# A nanobody against a hemerythrin-like domain

The target is a hemerythrin-like domain-containing protein from a Deltaproteobacteria bacterium; the sequence shown may be one domain of it.

Target sequence: MTSFDALESAHRDIVPRLQMLCDAVRDAGEKDQLVFFDEIRVRIEKAHSVDELLEPFMALSTSAFRGFAMNWESIAILDEVLETSSHISEILARGEETVH

Starting nanobody (VHH): QVQLVESGGGLVQAGGTLKLSCAASGSLSDIRTAAWYRQAPGKQRELVASINSDGSTQYADSVKGRFTISKDNAENTLYLRMNSLKPEDTAVYYCKASLLTPRGYYGYWGQGTQVTVSS

The site is mostly helical. Along it, the target's hydrophobic W72, I75, L78 and L82 alternate with the acids D79, E80 and E83, and an adjoining loop offers A64, F65, M70 and N71. Both chains are numbered sequentially, without an antibody numbering scheme.

All structures and outcomes here come from computation, and none from an assay. Each mutant is made from and compared with the current lead, at first the starting nanobody, and its mutations are carried forward only if it improves on that lead.

## Y59→M + Y105→S

Y59→M + Y105→S likely makes the nanobody a looser binder than the current lead. Its Y59, in CDR2, only grazes the target's W72. Its Y105, in CDR3, hydrogen-bonds to the target's D79, lies against D79, L82 and E83, and bonds through its backbone to S86. The mutant has no reliable pose. Losing the ring at 105 is a plausible cause, but the pair does not separate the two mutations.

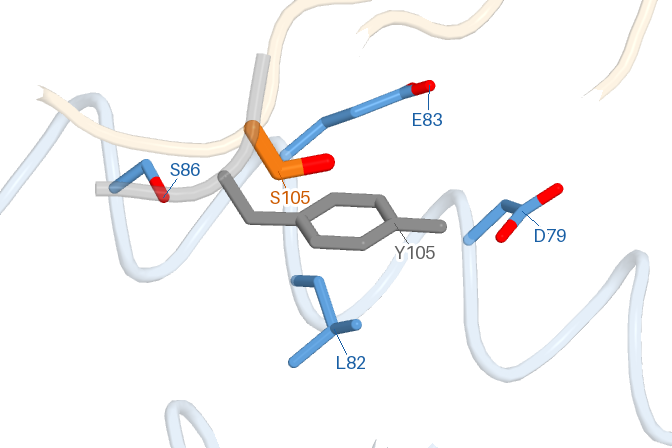
Y105→S near the target's D79, L82, E83 and S86, with the old side chain gray, the new one orange and target residues blue. Only one of the repeated predictions is pictured each time, with dashes for its possible hydrogen bonds; a bond that most other predictions lack is treated as absent in the text.

## Y105→F

Y105→F brings a large predicted loss of affinity. Phenylalanine keeps the ring and lacks only the hydroxyl, yet no dependable complex emerges. This suggests that the hydrogen bond to the target's D79 matters greatly, as a hydroxyl is a good donor to a carboxylate.

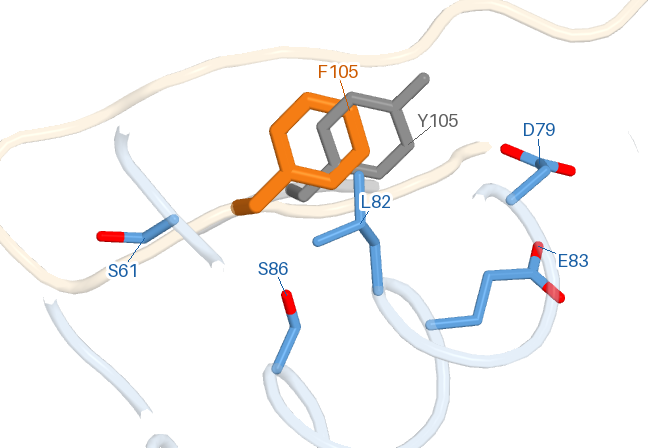
Y105→F with the target's S61, D79, L82, E83 and S86.

## Y59→P

For Y59→P, the computed verdict is much weaker binding. The tyrosine's faint contact with the target's W72 hardly accounts for this, or for the mutant's uncertain placement. Proline has no backbone NH and restricts the chain, so it may distort the strand leaving CDR2.

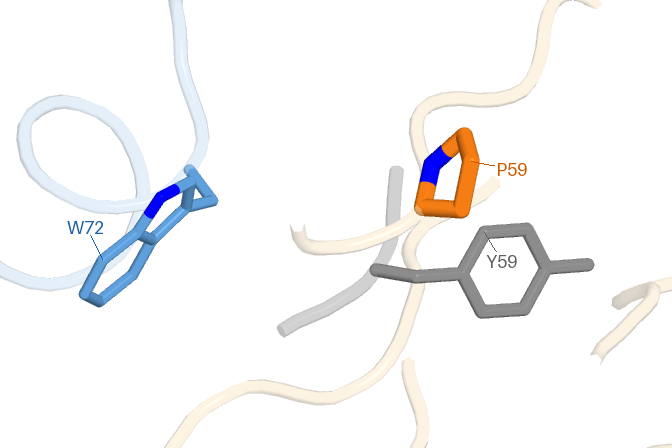
Y59→P beside the target's W72.

## Y105→I

Y105→I is expected to loosen binding greatly. Isoleucine could in principle suit the target's L82, but it is shorter than tyrosine and cannot donate a side-chain hydrogen bond to D79. The mutant finds no settled position, so hydrophobic character alone seems insufficient here.

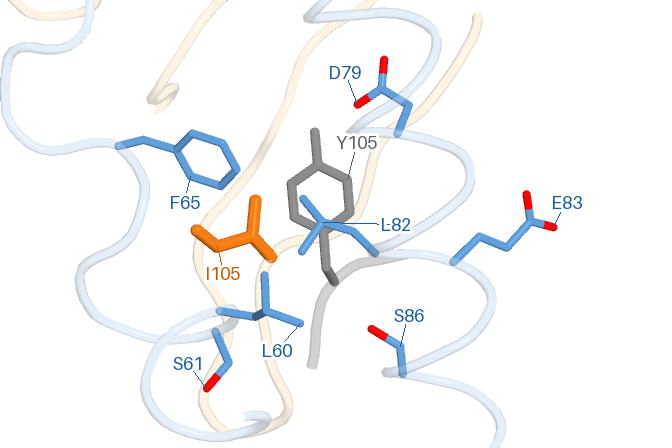
Y105→I with the target's L60, S61, F65, D79, L82, E83 and S86.

## Y105→W

With Y105→W, predicted affinity falls sharply, and the binding mode is unresolved. Tryptophan offers both a ring and a donor, but it is wider than tyrosine and its NH points elsewhere. Reaching the target's D79 while resting against L82 and E83 probably requires tyrosine's particular geometry.

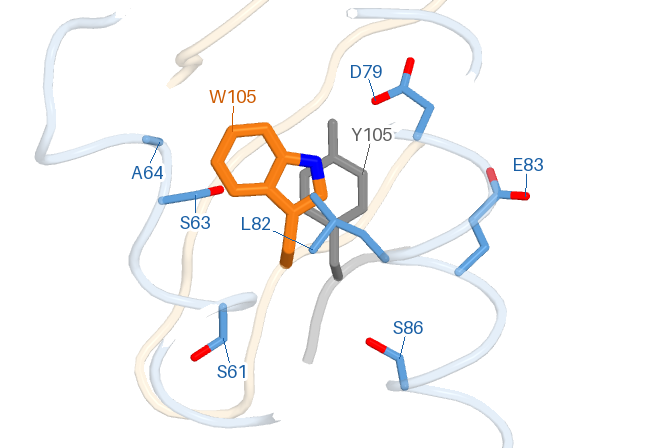
Y105→W with the target's S61, S63, A64, D79, L82, E83 and S86.

## K96→Y

The modelled effect of K96→Y is a large loss of binding. The nanobody's K96, at the base of CDR3, forms salt bridges with the target's D79 and E83, a turn apart on the helix. The mutant cannot be placed with confidence, perhaps because a bulky, neutral ring fits poorly where a flexible cation meets these acids.

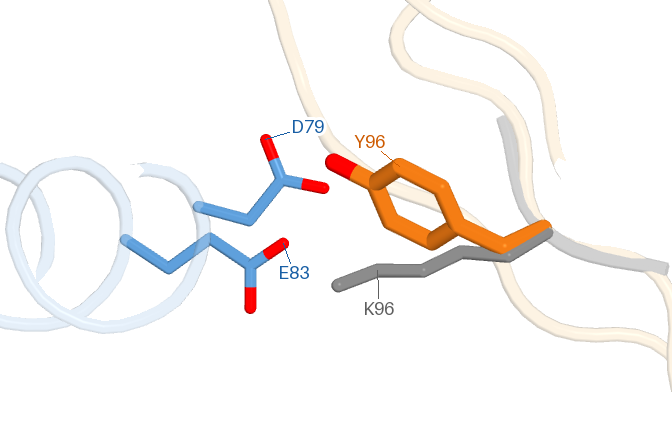
K96→Y, laid onto the earlier design's pose, with the target's D79 and E83.

## L100→S + G107→S

L100→S + G107→S likely yields a far looser binder. In CDR3, L100 rests against the target's F65, while G107 just brushes E83. Serine removes hydrophobic surface at the first position and some backbone freedom at the second. Either could explain why no convincing pose remains.

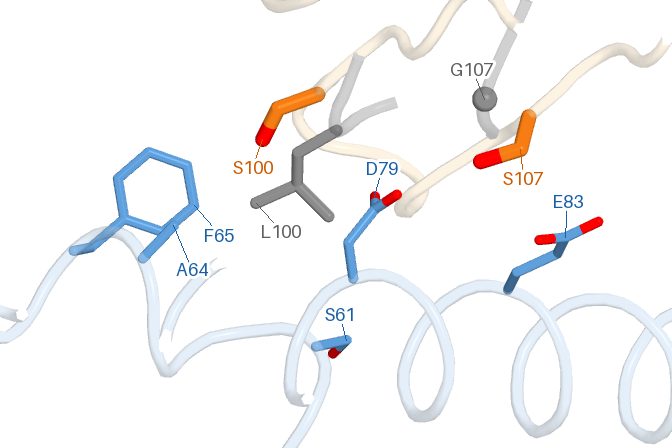
L100→S + G107→S with the target's S61, A64, F65, D79 and E83.

## R103→Q

R103→Q carries a steep predicted drop in affinity. The arginine, in CDR3, forms a salt bridge with the target's E90. Glutamine is polar but uncharged, and the mutant's position is uncertain. The starting interface appears to rely on this outlying charge pair.

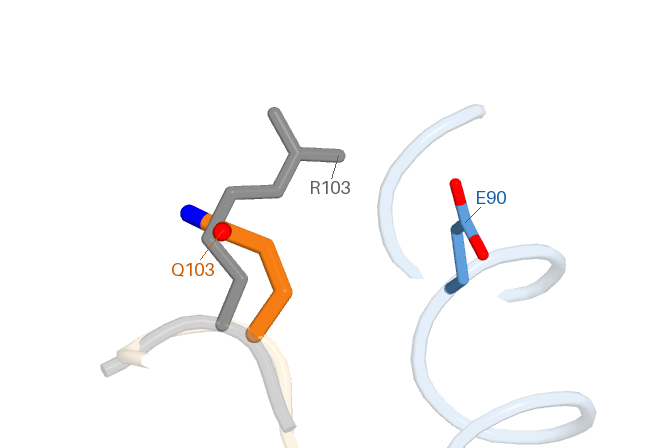
R103→Q, laid onto the earlier design's pose, with the target's E90.

## Y59→L + Y105→F

For Y59→L + Y105→F, the prediction is much weaker binding, without a trustworthy pose. Y105→F alone, which removes the donor to the target's D79, already has an effect of this order. Leucine at the edge of the target's W72 evidently does not compensate.

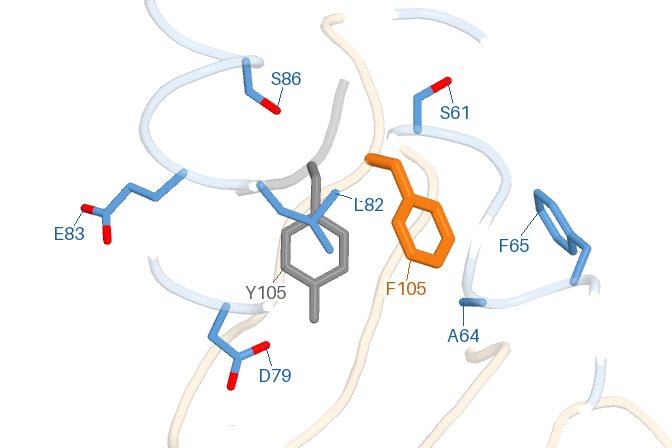
Y105→F in the double mutant, with the target's S61, A64, F65, D79, L82, E83 and S86.

## Q58→F + Y105→D

Q58→F + Y105→D is expected to bind far more loosely. The nanobody's Q58, in CDR2, hydrogen-bonds to the backbone of the target's M70 and touches W72 and I75. Phenylalanine cannot make that bond, while aspartate at 105 would bring negative charge toward the target's D79 and E83. No firm pose results, and either mutation may be responsible.

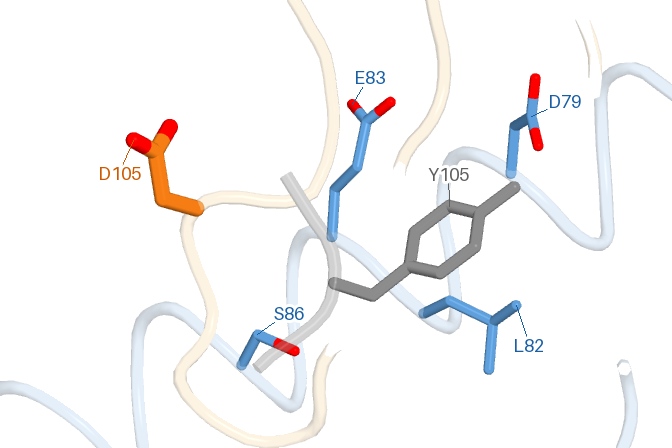
Y105→D, laid onto the earlier design's pose, with the target's D79, L82, E83 and S86.

## Y59→L + Y105→S

Y59→L + Y105→S gives a large computed loss of affinity and an ill-defined complex. Serine has a hydroxyl but is probably too short to reproduce tyrosine's bond to the target's D79. The loss exceeds that of Y59→M + Y105→S, a difference the contacts do not explain.

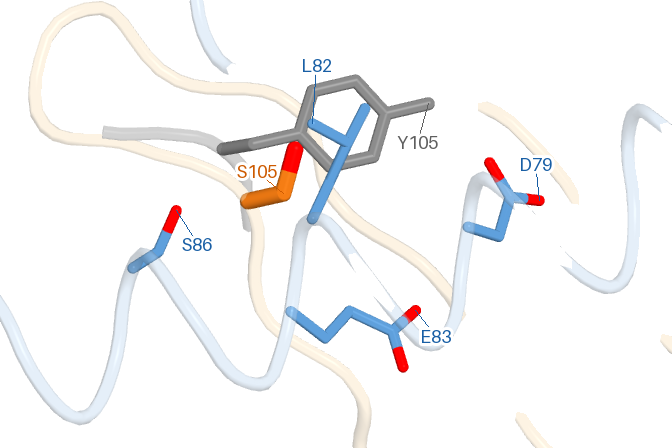
Y105→S in the double mutant, with the target's D79, L82, E83 and S86.

## R32→M

The predicted result of R32→M is weaker binding. The nanobody's R32, in CDR1, leans on the target's A64 without forming a salt bridge. Methionine keeps a long, flexible chain and drops the charge, and the mutant has no reliable placement. The lone contact offers little explanation.

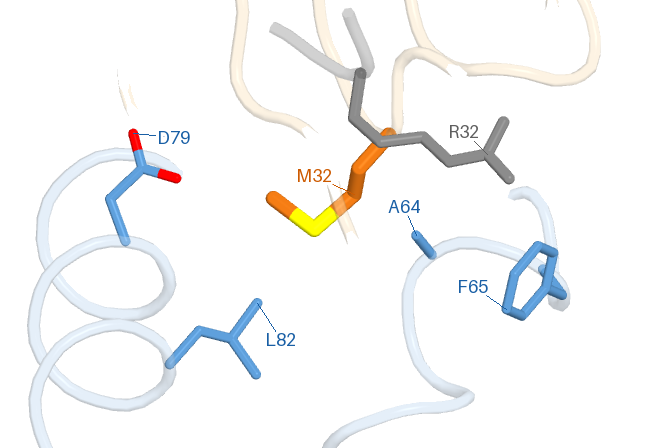
R32→M with the target's A64, F65, D79 and L82.

## N52→L + Q58→G

N52→L + Q58→G likely makes the nanobody a tighter binder. In CDR2, N52 has no steady partner, whereas leucine meets the target's I75, a natural hydrophobic match. Glycine at 58 gives up the bond to the target's M70 and the contact with I75, and only skims W72.

The rest of the interface shifts too. The nanobody's T33 and S98 gain hydrogen bonds to the target's D79 and E83, respectively, while L47 leaves I75, A60 leaves W72, and K96 loses its bridge to D79. Removing the glutamine may let the nanobody reseat, but neither mutation can be credited alone. Both enter the current lead.

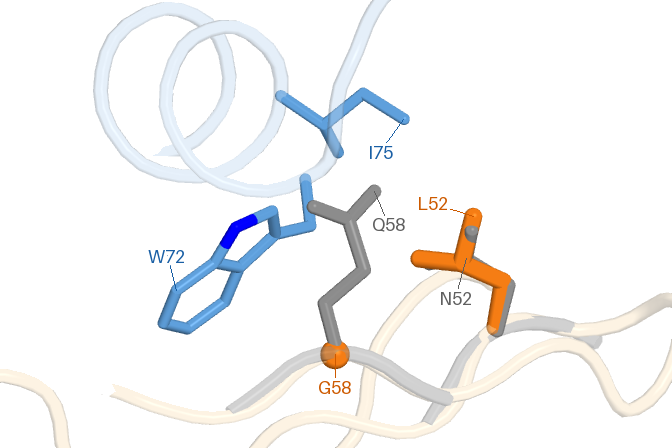
N52→L + Q58→G with the target's W72 and I75, the old binder laid onto the new pose.

## T33→P + Y59→S

T33→P + Y59→S causes a large predicted fall in affinity. Proline removes the CDR1 threonine's hydrogen bond to the target's D79 and may bend the backbone. Serine removes a ring that scarcely reaches the target's W72. The pose becomes uncertain, the two effects cannot be separated, and the current lead stands.

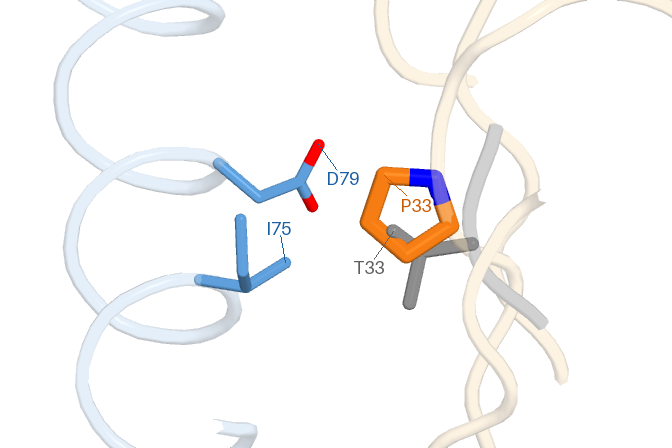
T33→P with the target's I75 and D79.

## R32→W

For R32→W, the computed verdict is much stronger binding. Arginine touches only the target's A64, whereas tryptophan spreads across I75, L78, D79 and L82. A broad, rigid ring seems to suit this largely hydrophobic face in a way that methionine may not, although R32→M belongs to an earlier lead.

The nanobody's T33 trades its hydrogen bond for close packing against the target's I75 and D79, and framework residue Y37 gains a hydrogen bond to E80. The L47 contact with the target's W72 and the S98 bond to E83 disappear. W32 joins the current lead.

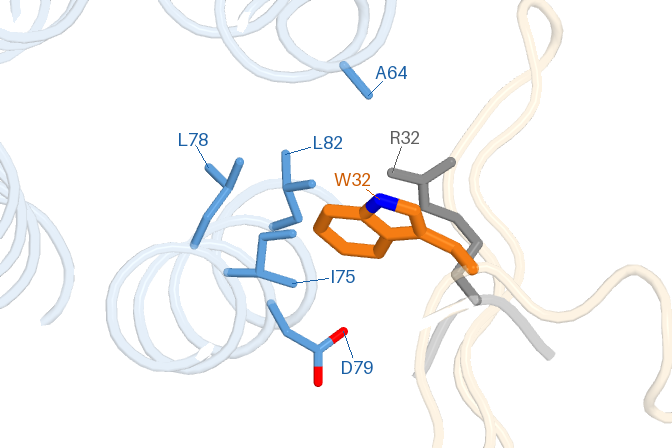
R32→W with the target's A64, I75, L78, D79 and L82.

## S50→M + K96→H

S50→M + K96→H likely leaves binding about as tight as in the current lead. In CDR2, serine hardly meets the target's W72, while methionine reaches A76. K96, by now bridging to both D79 and E83 again, becomes a shorter, mostly neutral histidine that only grazes them. The nanobody also loses its T33 packing and its Y37 bond to the target's E80.

The new contact may offset these losses, or this lead may depend less on the lysine than the starting design does. Neither mutation is kept.

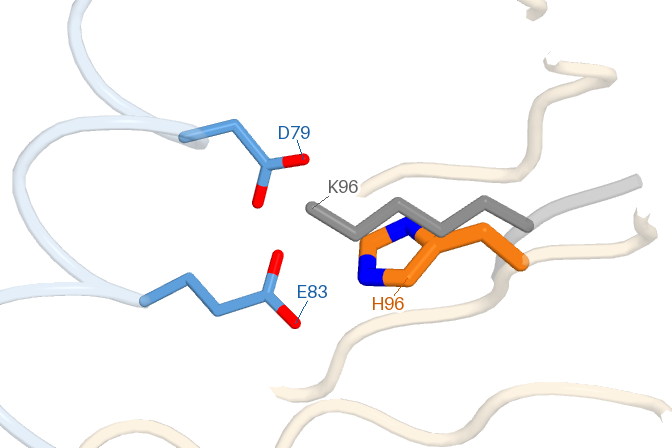
K96→H with the target's D79 and E83.

## L52→Y

L52→Y lowers the predicted affinity. Leucine in the current lead contacts the target's W72 and I75, and tyrosine does the same, but the nanobody's T33 loses touch with I75. The larger ring may hold this part of the interface slightly apart. Leucine stays.

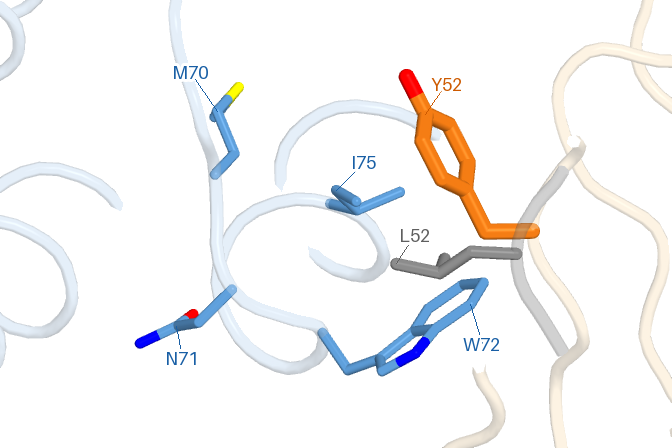
L52→Y with the target's M70, N71, W72 and I75.

## G107→F

The modelled effect of G107→F is a gain in binding. Glycine has no steady target contact in this lead, whereas phenylalanine lies against the target's E83, plausibly covering the nonpolar stem of the glutamate. The nanobody's Y105 loses its packing against D79 but keeps the hydrogen bond. F107 is carried forward.

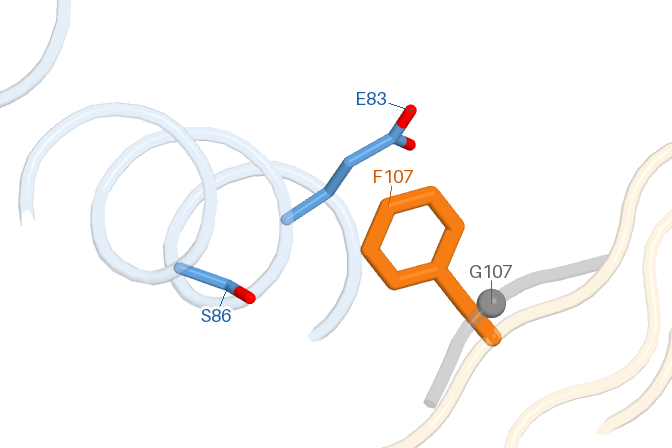
G107→F with the target's E83 and S86.

## The resulting design

The best design carries R32→W + N52→L + Q58→G + G107→F. It is predicted to bind far better than the starting nanobody, with a confidently modelled interface.

Final sequence: QVQLVESGGGLVQAGGTLKLSCAASGSLSDIWTAAWYRQAPGKQRELVASILSDGSTGYADSVKGRFTISKDNAENTLYLRMNSLKPEDTAVYYCKASLLTPRGYYFYWGQGTQVTVSS

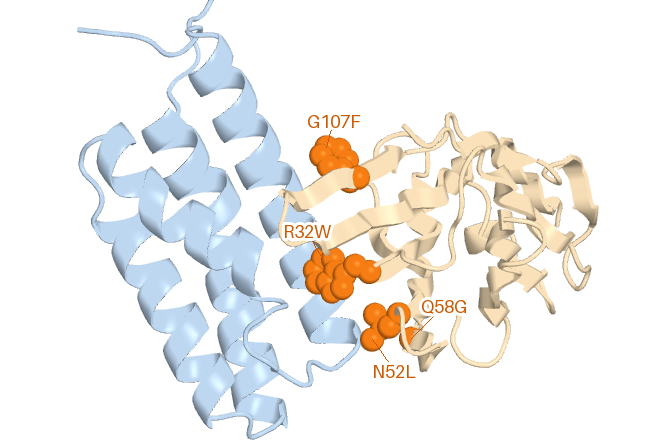
The whole final complex, with the target pale blue, the binder pale orange and side chains that differ from the start as orange spheres.

## What the target wants from a binder

The predictions favor hydrophobic cover for the target's helix. A broad aromatic at binder position 32 spans the target's I75, L78, D79 and L82, with T33 beside it. A compact leucine at 52, introduced together with glycine at 58, meets W72 and I75. A phenylalanine at 107 covers E83, and the binder's L100 and P102 reach A64 and L82, and F65, respectively.

They also favor polar partners for the target's acids. Tyrosine at binder position 105 supplies both a ring and a bond to D79, and every mutant that replaces it is predicted to bind more weakly. K96 bridges D79 and E83, although histidine is tolerated alongside M50. S98 bonds to D79, and the framework's Y37 and W109 bond to E80 and E83. R103 appears important at the start, but its bridge to E90 is absent from the final interface.

The changes to avoid, on these predictions, are replacing Y105, putting tyrosine at 52 or 96, methionine at 32 or proline at 59, and neutralizing R103 in the starting design.